# Substitutions in a minibinder for a mealybug SWIM domain protein

The surface this binder covers is a patch of helices and loops, with hydrophobic side chains at its centre and polar ones around its rim. It belongs to zinc finger SWIM domain-containing protein 7-like isoform X1 from Planococcus citri.

Target sequence: MERALTPFLIDPVFLEAQKSFSKNEIITDAMLMALHSVFGKILRNALDLIESNAVTMLIVKDNSLRTDQFIYQVAGSRGLTYVIFHDINYCQCKFYELQVVQSKSYPACKHYIAARLAYIWKKFRTFEISFEAYKDTITNIAKSQTPADK

Starting binder, 80 residues: SLEEDKEEVLELLKKYVKKFEKSIGKERAKEVIDYIEKGPENFDKAIKILKKYLNPEYEIDYKKFQILLILLEFIEFLMQ

Predicted structure:
């Protein structure tokens, strides 16, 4: 079985991580072993991001909006940050492009894994953003994948 | 305005669906767009059609599919 569809199989392990943390209120060795069986070596890099407080939940606040919405910002190297959407396996980092999309060697990048686990383990900073910042973030991602010049 | 934002995002979304026409054909692309235009309660039907073509045999662009999901989430949020 090829790993081409592996990114679609990671949701069960995050659901299990949520159940484990809700039940135990700690990160168990058994849960770490299960995560490692799915993610391999990249799990350590994701854990390091969480431990260094690299994950921020960006909460969308706007007087005209009645429901909460959030995305994540994950700090990378050289002052770069990456936007992560909950439950959507996308990142702009080179690892995602080369190792998740092209070679299909890994199911996700460390930034996505870090954001998902930081949410489950409640190990994130929070920051409020405007609706316009949220909209600009999404539209810029979509437009960067469409030729800007005709 | 909120209505202008919905229209802008919907147009981006349709452009993304058209990027899949080579993989899924024009008829299925129209079906996907139609479900999207019917509203958020039909988005899972649109996604289900596209997912049939994500396996290696059909070679749909996984990254572009994730961006389409981002756009669907955003327009669903706008329509609340």

All structures and binding effects here are computed, and none is measured. Each trial makes substitutions in the working design, the best binder so far, and is compared with it.

## K51E

Problem: Lys51, in binder helix 3, has no steady target contact. Is the K51E variant predicted to be the better binder?

Solution: No, it is predicted comparable and is not kept. Glu51 forms a salt bridge with target Arg3, but binder Glu8 loses one with Lys135, perhaps cancelling the gain.

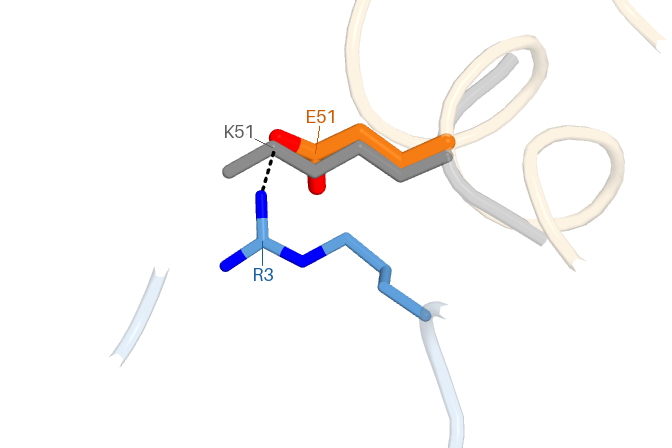
K51E beside target Arg3, with the old side chain gray, the new one orange and the target blue. The close-ups each come from a single predicted structure, whose polar contacts are dashed; the text follows the consensus of the predictions, so the two can differ.

## E8D

Problem: Glu8, in binder helix 1, forms salt bridges with target Lys135 and Lys143. Suppose E8D were introduced: what would happen to binding?

Solution: Probably little change, so Glu8 stays. The shorter aspartate loses both bridges, suggesting that they contribute little.

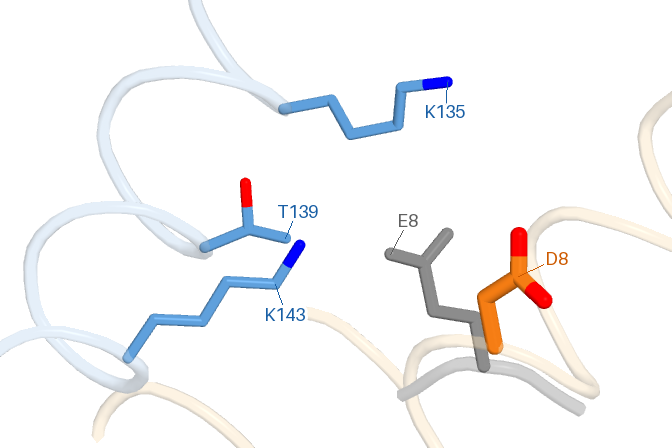
E8D with target Lys135, Thr139 and Lys143.

## K63R+F77Y

Problem: In binder helix 4, Lys63 touches target Tyr90, Tyr96 and Val101, pairs with Glu97 and hydrogen-bonds to Gln145. Phe77 touches target Leu65, Gln69, Phe131 and Tyr134. Does K63R+F77Y weaken or strengthen the predicted grip?

Solution: It strengthens the predicted grip and becomes the working design. Arg63 gives up the Gln145 bond but bridges both Glu97 and Asp149. Tyr77 keeps the aromatic contacts and adds a hydrogen bond to target Asp62. Either the broader charged group or the new hydroxyl could be responsible.

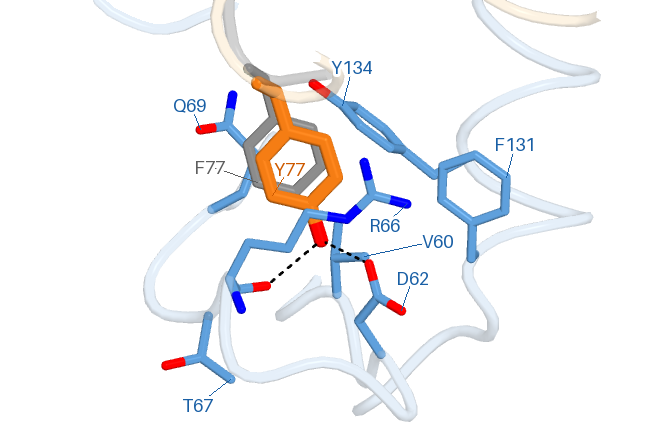
F77Y with target Asp62, Arg66, Gln69, Phe131 and Tyr134.

## K19R+E57A

Problem: Lys19, in binder helix 1, grazes target Gln145, while loop residue Glu57 makes no steady contact. Is K19R+E57A predicted to bind better?

Solution: No, it is predicted worse and is dropped. Arg19 rests against target Pro147 and Ala57 stays out of contact, which does not explain the decline.

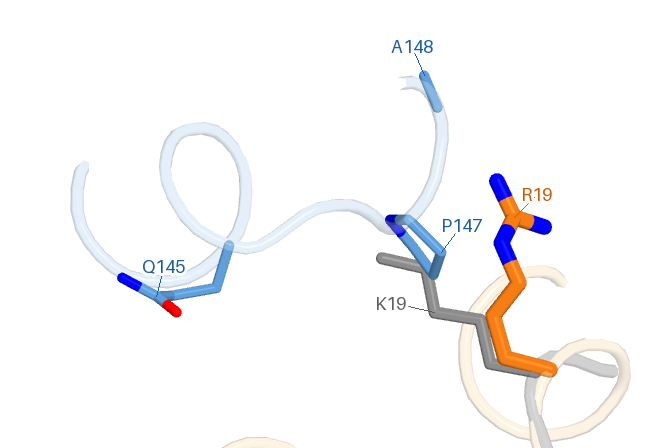
K19R with target Gln145, Pro147 and Ala148.

## Q66R

Problem: Gln66, in binder helix 4, hydrogen-bonds to the backbone of target Asn89 and touches Tyr90. What would Q66R do to binding?

Solution: Binding would probably weaken, so Gln66 stays. Arg66 bonds to target Leu5, Asn89 and Tyr96, but the binder shifts, breaking bonds from its Tyr62 to Asn89 and its Glu73 to Gln69. Arginine may be too long here.

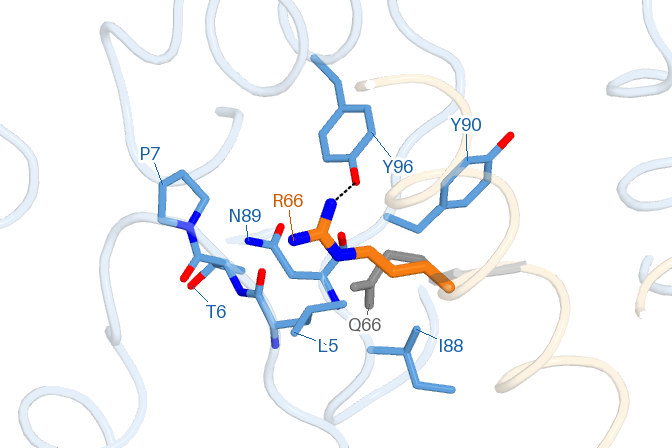
Q66R with target Leu5, Asn89, Tyr90 and Tyr96.

## E37L

Problem: Glu37, in binder helix 2, has no steady target contact. Does E37L loosen or tighten the modelled grip?

Solution: It tightens the modelled grip and joins the working design. Leu37 makes no contact either, though binder Tyr77 gains a backbone hydrogen bond to target Arg66. The effect is presumably indirect, perhaps through leucine's preference for helices.

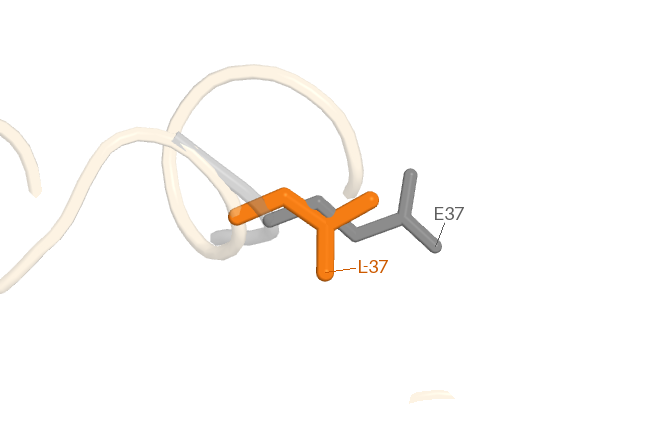
E37L, with no target residue close enough to draw.

## R63N+L78F

Problem: Binder Arg63 bridges target Glu97 and Asp149 and touches Tyr90, Tyr96, Val101 and Thr146. Leu78, in helix 4, touches target Phe131. Is R63N+L78F predicted to be the better binder?

Solution: No, it is predicted far worse and is discarded. The binder shifts, and Asn63 retains only Tyr90, while Phe78 still meets Phe131. Losing the long, charged side chain is the likelier cause, though neither substitution is tested alone.

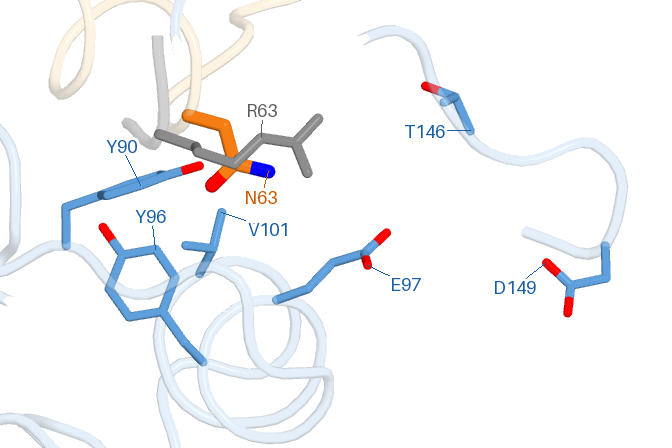
R63N with target Tyr90, Tyr96, Glu97, Val101 and Asp149.

## K51E

Problem: Binder Lys51 still makes no steady contact. Suppose K51E were introduced into the present working design: what would follow?

Solution: Binding would probably weaken, so Lys51 stays. This time Glu51 finds no partner, and binder Gln66 loses touch with target Ile88. The cause is unclear, but the effect seems to depend on the surrounding sequence.

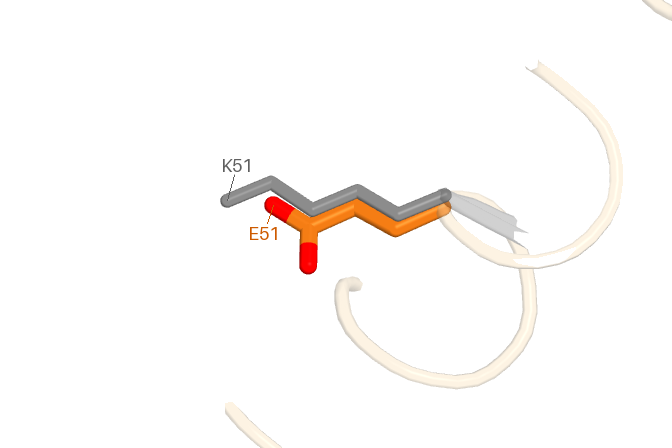
K51E, with no target residue within drawing range.

## R63K+Q66R

Problem: Binder Arg63 holds target Glu97 and Asp149, while Gln66 lies along Ile88, Asn89 and Tyr90. Does R63K+Q66R weaken or strengthen the predicted grip?

Solution: It weakens the predicted grip and is set aside. Lys63 bridges only Glu97, and Arg66 bonds to Tyr96 instead of the Asn89 backbone as the binder shifts. Since Q66R alone is unfavorable, lysine's share is uncertain.

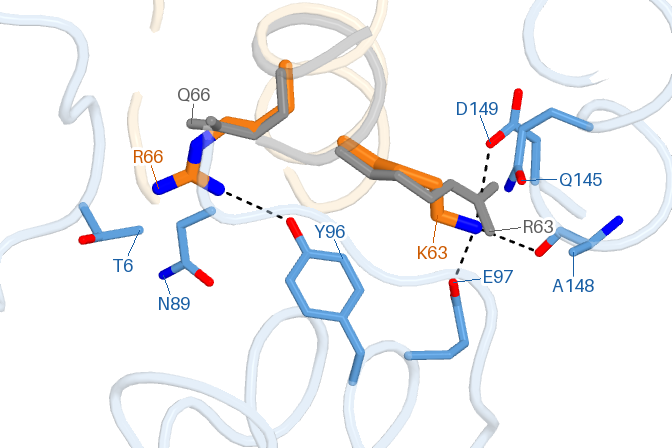
R63K+Q66R with target Asn89, Tyr96, Glu97 and Asp149.

## N55S+L78S

Problem: Binder loop residue Asn55 touches target Phe8, and Leu78 touches Phe131. Is N55S+L78S predicted to bind better?

Solution: No, it is predicted worse and is not kept. Ser55 loses Phe8, and Ser78 only brushes Leu65 and Phe131. The smaller side chains cover less hydrophobic surface, but either could account for the result.

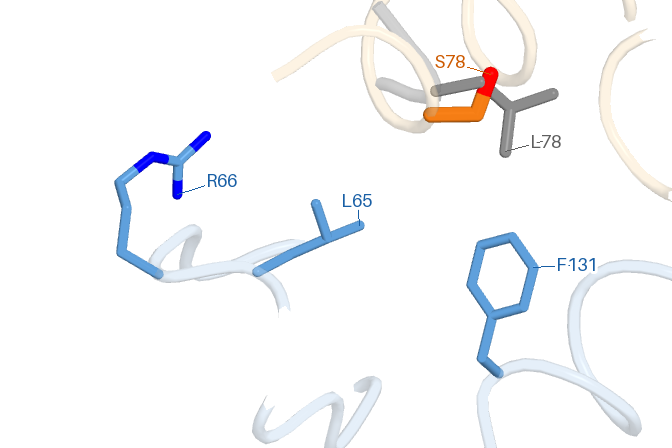
L78S with target Leu65, Arg66 and Phe131.

## Y62F+Y77K

Problem: In binder helix 4, Tyr62 touches target Pro7 and Phe8 and hydrogen-bonds to Asn89. Tyr77 bonds to target Asp62 and Arg66 and meets Phe131 and Tyr134. What would Y62F+Y77K do to binding?

Solution: Binding would probably weaken, so both tyrosines stay. The binder shifts, with Phe62 moving to target Leu5, Thr6 and Val101, and Lys77 holding only Gln69. The lost hydroxyls and aromatic contacts may both matter.

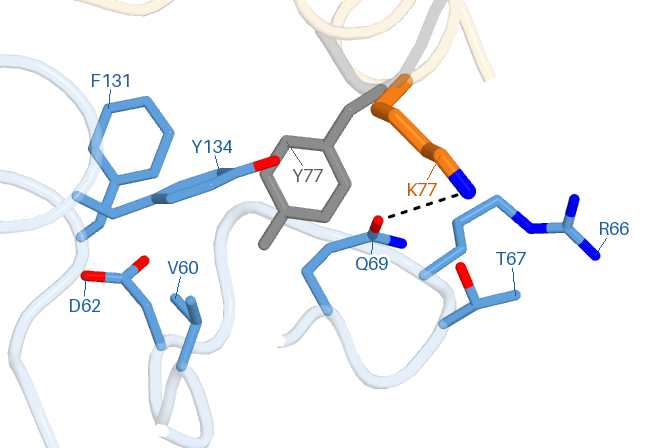
Y77K with target Asp62, Arg66, Gln69, Phe131 and Tyr134.

## Q66R

Problem: Binder Gln66 still bonds to the target's Asn89 backbone. With Leu37 now present, does Q66R alone loosen or tighten the modelled grip?

Solution: It loosens the modelled grip and is dropped. Arg66 preserves glutamine's contacts, yet binder Tyr62 again loses its bond to Asn89, and Tyr58 leaves target Lys104. The cost seems to fall on neighboring residues.

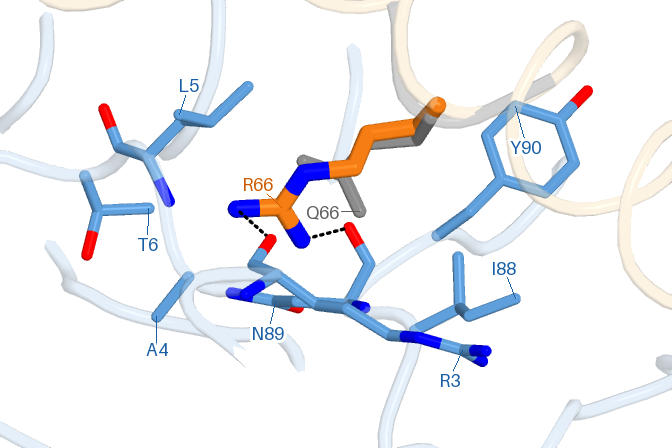
Q66R with target Ile88, Asn89 and Tyr90.

## E73N

Problem: Glu73, in binder helix 4, hydrogen-bonds to target Gln69 and touches Ile88. Is E73N predicted to be the better binder?

Solution: No, it is predicted comparable, and Glu73 stays. The shorter Asn73 only skims Gln69, Ile88 and Tyr134. The lost bond may be dispensable, or offset by new binder contacts with target Gln145.

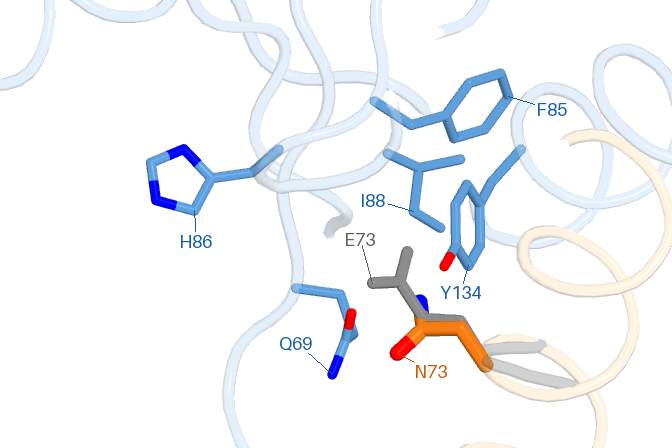
E73N with target Gln69, Ile88 and Tyr134.

## L12K+Q66K

Problem: Leu12, in binder helix 1, rests against target Ala142 and Lys143, and Gln66 bonds to the Asn89 backbone. Suppose L12K+Q66K were introduced: how would binding change?

Solution: It would probably weaken greatly, so the pair is discarded. The binder shifts, Lys12 scarcely reaches Ala142, and Lys66 keeps only Tyr90. Repulsion from target Lys143 and the lost backbone bond are both plausible causes.

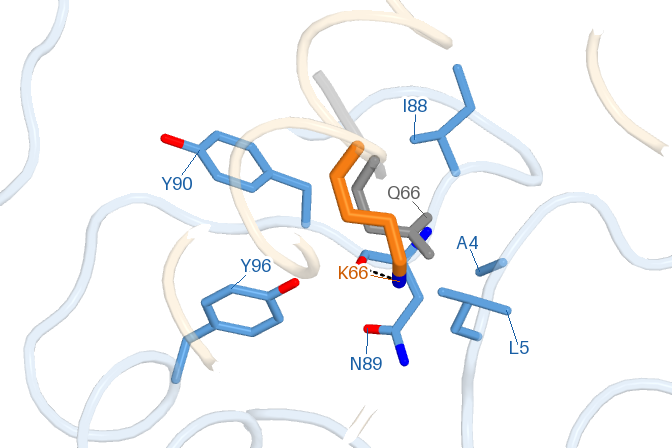
Q66K with target Ile88, Asn89, Tyr90 and Tyr96.

## D44E

Problem: Asp44, in binder helix 3, has no steady target contact. Does D44E weaken or strengthen the predicted grip?

Solution: Neither: the predicted grip is essentially unchanged, and Asp44 stays. Glu44 carries the same charge and also remains clear of the target.

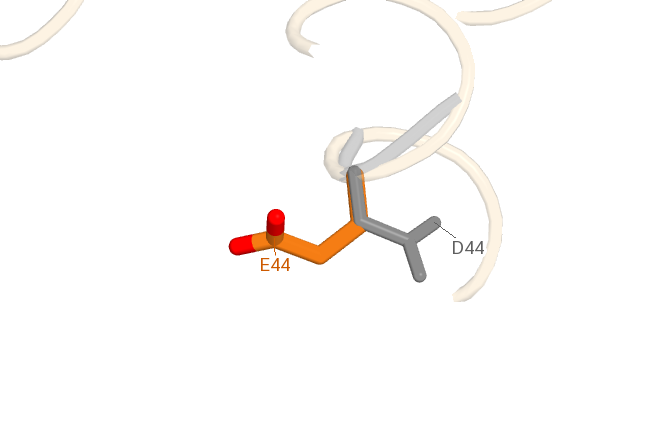
D44E, with no target residue near enough to show.

## Y58H

Problem: Binder loop residue Tyr58 lies against target Ala4 and Lys104. Is Y58H predicted to bind better?

Solution: No, it is predicted worse and is not kept. His58 holds neither contact, probably because its smaller, more polar ring cannot cover the same surface.

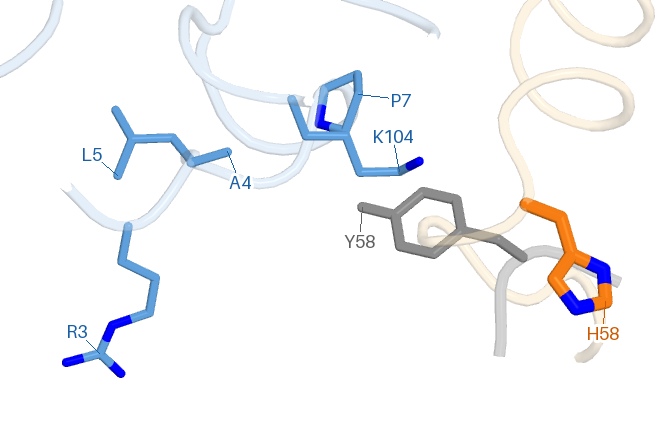
Y58H with target Ala4, Pro7 and Lys104.

## L78D

Problem: Binder Leu78 touches target Phe131. What would L78D do to binding?

Solution: Probably little, and Leu78 stays. Asp78 sits near the like-charged target Asp62, but the binder adopts a different pose, so this says little about whether the original arrangement tolerates aspartate.

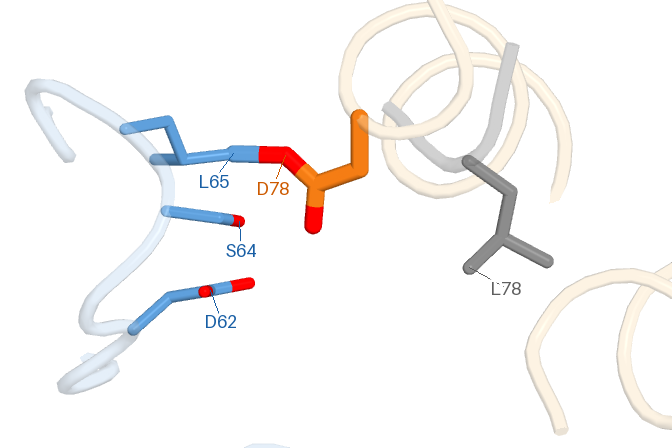
L78D with target Asp62, Ser64 and Leu65, the old binder laid onto the new pose.

## What this target wants from a binder

The best design carries E37L+K63R+F77Y. It is predicted to bind far better than the start, with a confidently modelled interface.

Final sequence: SLEEDKEEVLELLKKYVKKFEKSIGKERAKEVIDYILKGPENFDKAIKILKKYLNPEYEIDYRKFQILLILLEFIEYLMQ

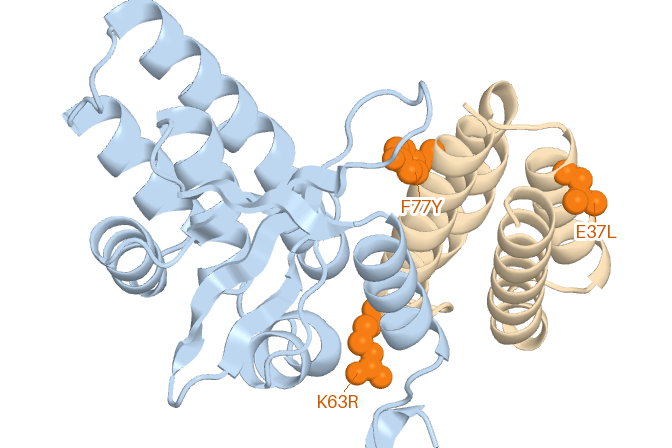
The final complex, target pale blue and binder pale orange, with side chains that differ from the start as orange spheres.

Binder helix 4 carries most of the modelled interface. Its hydrophobic Ile67, Leu69, Ile70, Leu71 and Phe74, never varied here, cover a target patch that includes Ile88, Tyr90, Phe131, Ile138 and Ala142.

Around that core, the predictions favor arginine at binder position 63, reaching target Glu97 and Asp149, together with tyrosine at 77, offering a ring to Phe131 and Tyr134 and a hydroxyl to Asp62. They favor glutamine at 66, a large aromatic side chain at 58 and leucine at 37, away from the interface. Evidence for keeping binder Tyr62, Leu12 and Asn55 comes only from paired substitutions.

The predictions argue against long, positive side chains at binder position 66: every such variant loses the bond from binder Tyr62 to target Asn89. They also discourage glutamate at 51 in the final design, while tolerating conservative changes at 8, 44 and 73.